The target was a DUF4864 domain-containing protein from Rhodobacterales, possibly a single domain of it, and the binder was a 112-residue nanobody.

Target sequence: MIRHYVITLILVLGVGLAGTPRAALAQSAPEIDNRVEATIAAQLEAFRAQDIPRAWSYASPLIQNLFGDQDQFARMVEQGYPMVWHPLTYRFGTARMTQTGVFQQVEVIDRDGQSHLLIYEMVEIAGDWRINGVHYMPQPPASV

Starting nanobody: EVQLVESGGGLVQAGGSLRLSCVASGITLGNNLLAWYRQPPGNERDWVATIIGGFQFYADSVKGRFTVSRDNAKNTLYLQMNSLEPEDTATYYCWDGQNQIWGQGTLVTVSS

Co-folded model of the target and the binder:
Amino acid sequence: MIRHYVITLILVLGVGLAGTPRAALAQSAPEIDNRVEATIAAQLEAFRAQDIPRAWSYASPLIQNLFGDQDQFARMVEQGYPMVWHPLTYRFGTARMTQTGVFQQVEVIDRDGQSHLLIYEMVEIAGDWRINGVHYMPQPPASV
Amino acid sequence: EVQLVESGGGLVQAGGSLRLSCVASGITLGNNLLAWYRQPPGNERDWVATIIGGFQFYADSVKGRFTVSRDNAKNTLYLQMNSLEPEDTATYYCWDGQNQIWGQGTLVTVSS
């Protein structure tokens, strides 16, 4: 996968009211676009409903190119990310703004009630958020 | 042979600090997905912290106390642990997510 990494510079905006300095408004961090969570939720709901064309539509162009078609994408998700293929529920955690998108922590509960920690790599393409990758934080095996 | 070797564990009083190191050999850590896990005595191995690119993620229980970092020149992943609590007692493991390999672990014991 190809990742683009760009540092975002935040312009400092100062607003003086009644002659008082406003240090708190002098720096605006880029807001995490709440549509990032909405996009991830929409794809998870599509998988829950087994609506593969809809789940595919949220994948980034890089992911779509990598797998070629919806059927190959579906097989990869079913085999490699069964908690995403059949999610019971999910919760959003920490998000980190990158220069080209967002890393979003997501906890997914599978149908057996097991918790899985994922980090979604999100990119904004032409005003739409797309899923560009999913990193699974495994539960380590018991000692062998 | 590809290995991750943790070091820096030991016995420390509550409130103290330790820095763990994970040195890779046979691979270059680079911009790999890297993480620290810990296994408290008698419990499952739990996620502690992840670094991906220049961005860090932390379990709620360690947020603000632990810092994960990487030194590519030394091919080493670090975990700086401050304000240690007895609940932090565990064997700590590093994990390289790109290569799917684990270290052997280093024991941290935090006494009251």

The site combined a strand surface on the target, including T94, R96, F103, Q105, L117, I119 and H135, with loop residues such as T98, M137, P138 and P140. The nanobody's CDR2 lay mainly against the strands, while its Y37, R45, W95 and W102 met the loop around P138. Numbering is sequential along each chain and follows no antibody scheme.

Structures and outcomes were computed, not measured: every verdict on binding rests on a predicted interface score. Substitutions are always in the nanobody, and "the parent" is the best design at that point.

## Trial 1: L33M, G53L, F55H, Q56T

In the starting design, L33 in CDR1 touched target H135 and M137. In CDR2, G53 had no lasting contact, F55 lay against target R96, T98 and F103, and the Q56 backbone hydrogen-bonded to R96. The variant scored far below the parent. It could not be placed reliably, and no single substitution could be blamed.

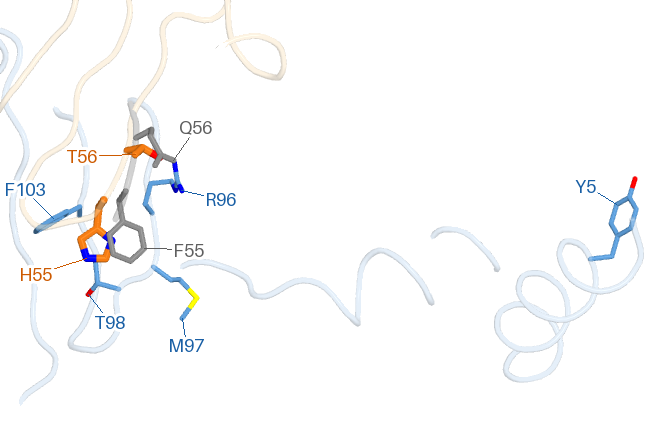
F55H and Q56T near target R96, T98 and F103, with old side chains gray, new ones orange and target residues blue. In every panel, a dashed line is a polar contact in that particular model; some don't hold up in repeat predictions, and the text doesn't count them.

## Trial 2: L33I

This substitution moved the branch point of the side chain resting on target H135 and M137. The modelled interaction got much weaker. I33 reached only M137, nanobody T50 lost target I119, and nanobody K63 lost its hydrogen bond to target T94. Branching next to the backbone may have disturbed the fit more widely.

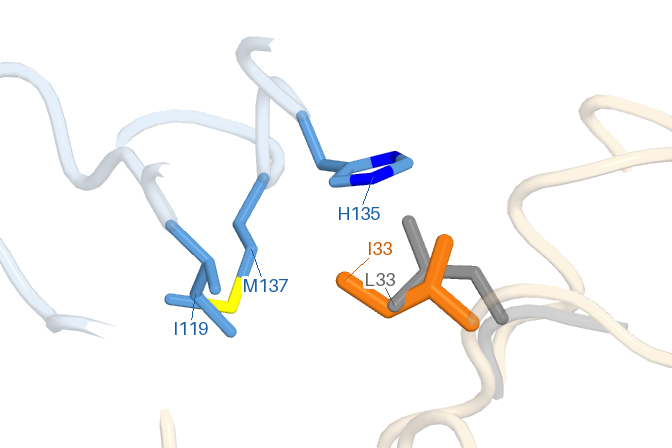
L33I beside target I119, H135 and M137.

## Trial 3: T50S, I52F, F55L, F57R

All four positions were in CDR2. T50 touched target I119 and M137, I52 touched F103 and H135, F55 covered R96, T98 and F103, and F57 spanned T94, R96, F103, Q105 and I119. The set was expected to reduce affinity sharply. No dependable pose emerged. A positive charge near target R96 and extra bulk at 52 were plausible but unseparated causes.

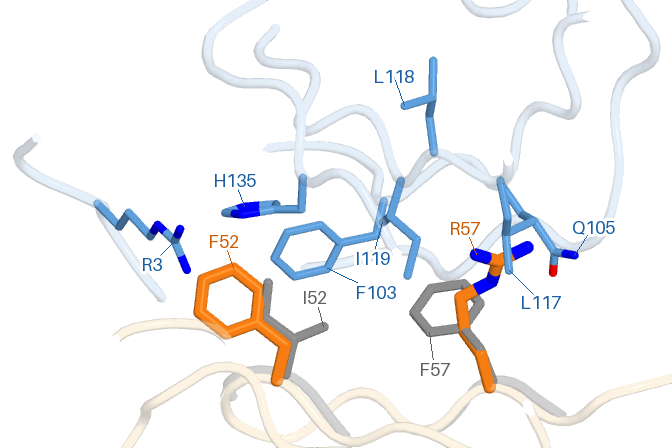
F57R and I52F, laid onto the parent's pose, near target F103, Q105, I119 and H135.

## Trial 4: G54F

G54 in CDR2 had no persistent contact with the target. With phenylalanine there, the nanobody was predicted to bind far more weakly. Its placement became uncertain. The loop may have needed glycine's backbone freedom, or lacked room for a ring.

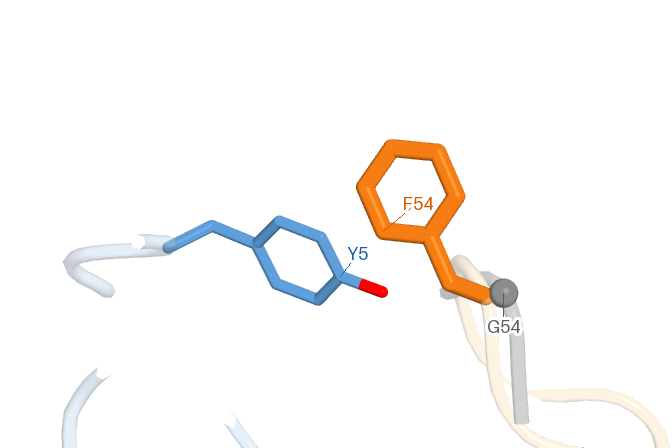
G54F, laid onto the parent's pose, near target Y5.

## Trial 5: I52Y

Tyrosine replaced the isoleucine that sat against target F103 and H135. This design scored well below the parent. Y52 touched both residues and added I119, but the nanobody took a different pose, suggesting that the ring did not fit the original arrangement.

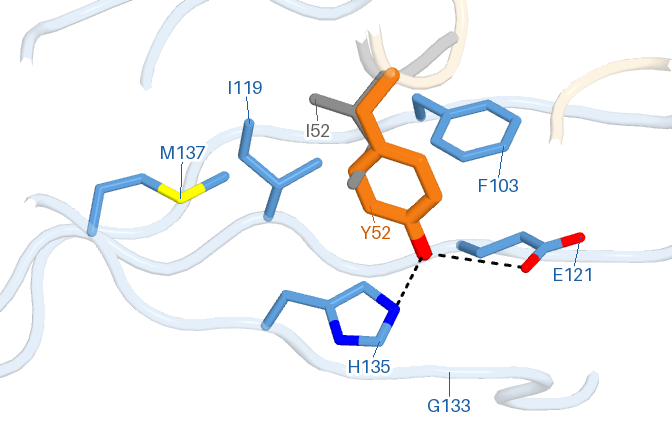
I52Y near target F103, I119 and H135, with the parent laid onto the new pose.

## Trial 6: F55I

The aromatic ring lying on target R96, T98 and F103 gave way to a smaller aliphatic group. The modelled interaction got stronger, and this design became the parent. I55 kept R96 and F103 but not T98. A compact branched side chain may have sat more comfortably against F103 and the nonpolar stem of R96.

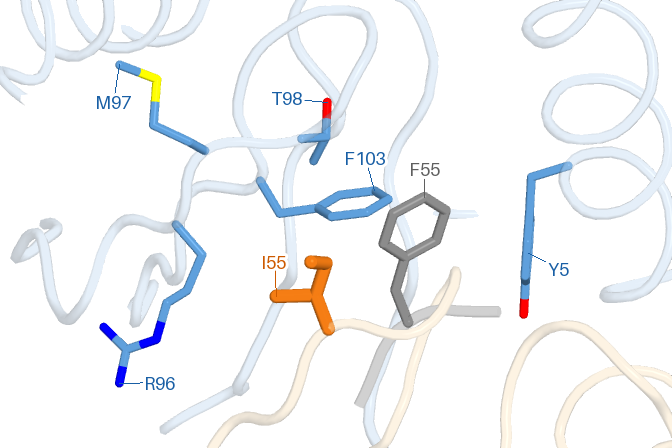
F55I beside target R96, T98 and F103.

## Trial 7: I52M

I52, still against target F103 and H135, became a flexible, unbranched methionine. A large reduction in affinity was expected. M52 added I119 to its contacts, while nanobody W102 lost target P138. Hydrophobicity alone was apparently not enough at this position.

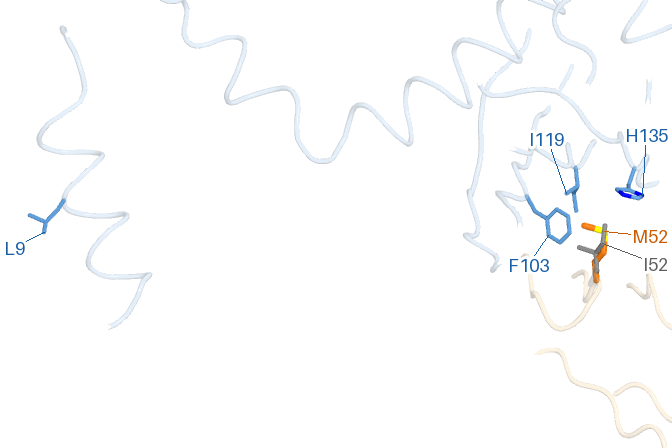
I52M among target F103, I119 and H135.

## Trial 8: L33I

This substitution was repeated in the F55I parent, where L33 touched only target M137. The variant was predicted to bind more weakly. I33 kept that contact, nanobody N32 gained a hydrogen bond to target H135, and nanobody W47 reached M137. However, the bond from nanobody K63 to target T94 disappeared again, and the gains apparently did not compensate.

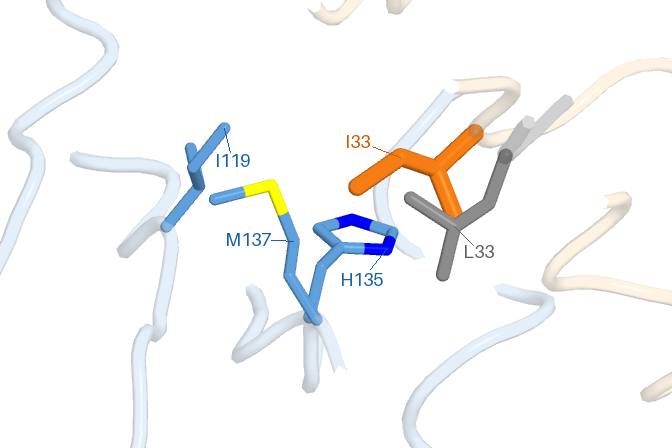
L33I in the F55I parent, near target I119, H135 and M137.

## Trial 9: Q56T

In this parent, Q56 in CDR2 only grazed target R96. Threonine left the predicted affinity essentially unchanged, so the parent was kept. T56 hydrogen-bonded to R96 through both backbone and side chain, and nanobody I55 reached target T98. Exposed hydrogen bonds compete with water, which might explain why these added so little.

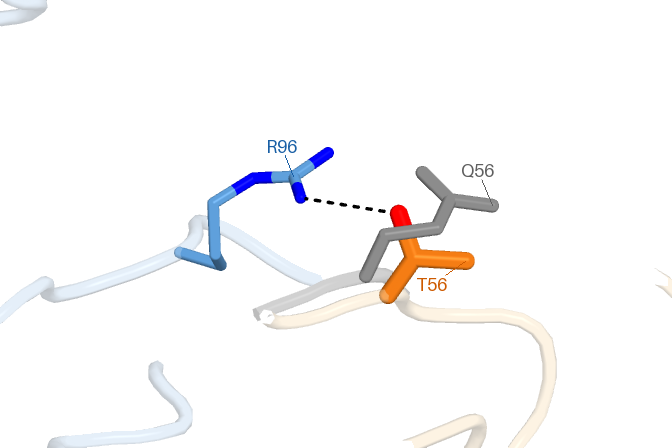
Q56T next to target R96.

## Trial 10: N99Y

N99 in CDR3 made no stable contact with the target. The tyrosine variant scored far below the parent. Y99 found no partner either, but the pose shifted. Nanobody W47 traded target L117 for M137, and I55 gained T98, while K63 lost its bond to T94 and W102 lost P140. The effect seemed indirect, perhaps through the shape of CDR3.

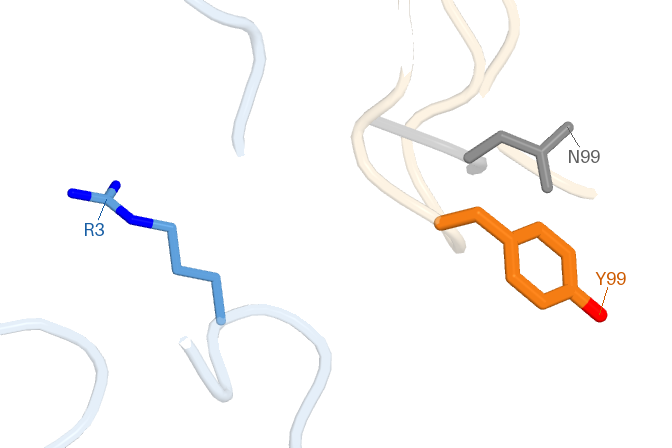
N99Y near target R3.

## Trial 11: L33F, I55K, F57L, Q100L

Before these substitutions, L33 touched target M137, I55 touched R96 and F103, and F57 bridged the strands from T94 to I119. Q100 in CDR3 had no regular partner. Together they made the modelled interaction much weaker. No reliable pose was found. Lysine near target R96 and the loss of the ring at 57 could each have contributed.

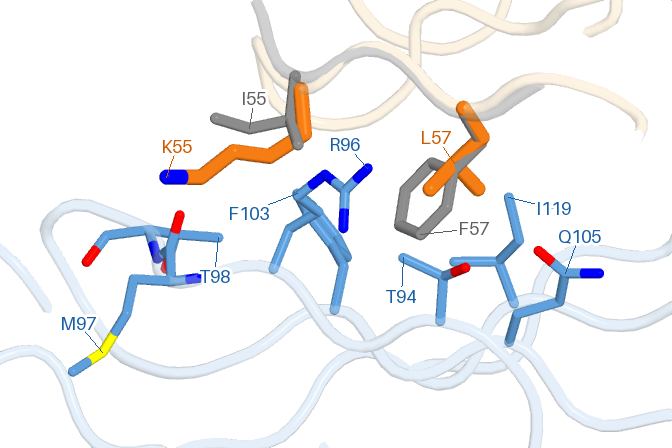
F57L and I55K, laid onto the parent's pose, near target T94, R96, F103 and Q105.

## Trial 12: F57I

Here the only substitution was at F57, whose ring contacted target T94, R96, F103, Q105 and I119. The nanobody was predicted to bind much more weakly. It had no well-defined pose. Isoleucine probably could not cover the breadth of strand surface that a flat ring did.

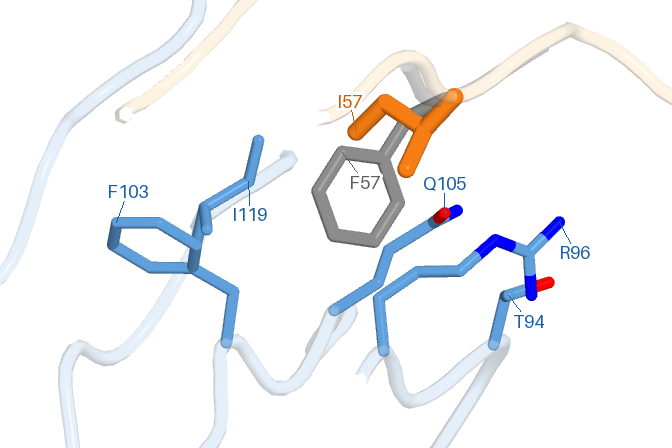
F57I, laid onto the parent's pose, among target T94, R96, F103, Q105 and I119.

## Trial 13: L33Y, I52H, I55M, N99D

L33 rested on target M137, I52 on F103 and H135, and I55 on R96 and F103, while N99 had no steady partner. The combination was expected to reduce affinity greatly. The complex could not be modelled with confidence. Polar rings at 33 and 52 may have suited this largely nonpolar patch poorly, though the individual effects were unresolved.

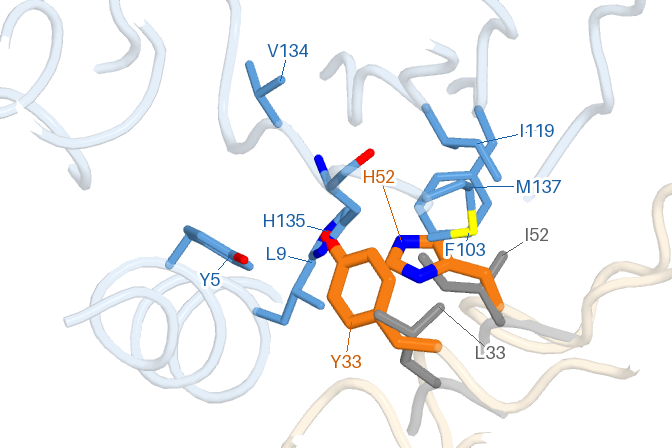
L33Y and I52H, laid onto the parent's pose, near target F103, I119, H135 and M137.

## Trial 14: L33I, I55V, Q56T, Q98N

In the parent, L33 touched target M137, I55 touched R96 and F103, and Q56 brushed R96. Q98 in CDR3 had no sustained contact. The variant was predicted to bind more tightly, and all four substitutions were carried forward.

I33 now lay against target H135, V55 reached R96, T98 and F103, and the T56 backbone hydrogen-bonded to R96. Nanobody I52 gained target I119, while N98 still had no partner. Alone, L33I had scored lower and Q56T about level, so the gain may have come from I55V, Q98N or the way the four fitted together.

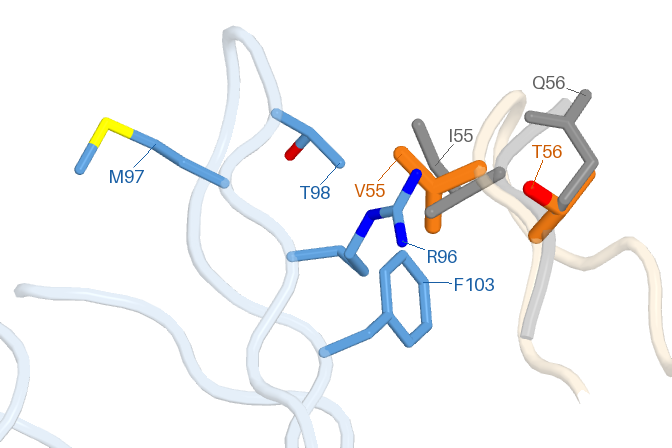
I55V and Q56T beside target R96, T98 and F103.

## Trial 15: I52L

I52, now touching target F103, I119 and H135, was exchanged for its isomer leucine. The modelled interaction got weaker. L52 touched the same three residues, so the contacts did not explain the drop. Taken with tyrosine and methionine, it suggested a preference for isoleucine's particular shape.

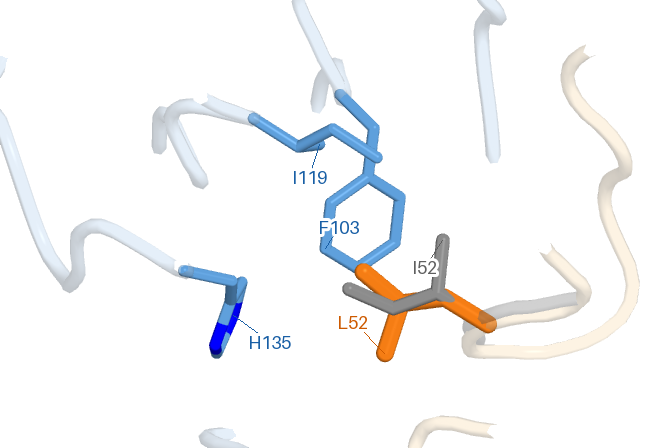
I52L among target F103, I119 and H135, with the parent laid onto the new pose.

## Final design and what the target favored

The best design came from trial 14 and differed from the start by L33I, F55V, Q56T and Q98N. It scored far above the starting nanobody, with a confidently predicted interface.

Final sequence: EVQLVESGGGLVQAGGSLRLSCVASGITLGNNILAWYRQPPGNERDWVATIIGGVTFYADSVKGRFTVSRDNAKNTLYLQMNSLEPEDTATYYCWDGNNQIWGQGTLVTVSS

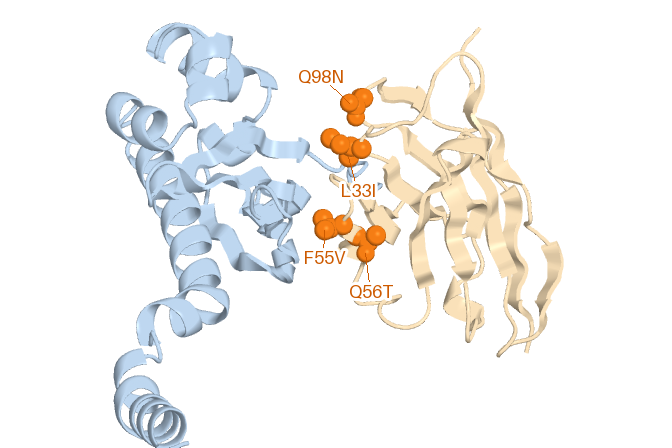
The final complex, with the target pale blue, the nanobody pale orange and side chains that differ from the start as orange spheres.

The predictions favored close nonpolar packing by CDR2 around target F103 and I119. In the nanobody, that meant a broad aromatic ring at 57, isoleucine at 52, and a compact branched residue, isoleucine or valine, at 55. Position 56 could hold glutamine or threonine, either able to bond to target R96 through its backbone. The choice between leucine and isoleucine at 33 appeared to depend on the other substitutions.

The rest of the modelled interface came from nanobody T50 on target I119 and M137, W47 on L117 and M137, Y37, W95 and W102 around P138, R45 on P140, and K63 bonded to T94. None of these was tested alone.

The predictions argued against replacing the ring at 57 with isoleucine, exchanging I52 even for a similar hydrophobic residue, and putting aromatic bulk at 54 or 99, although neither position steadily touched the target. Added contacts alone were a poor guide to predicted affinity.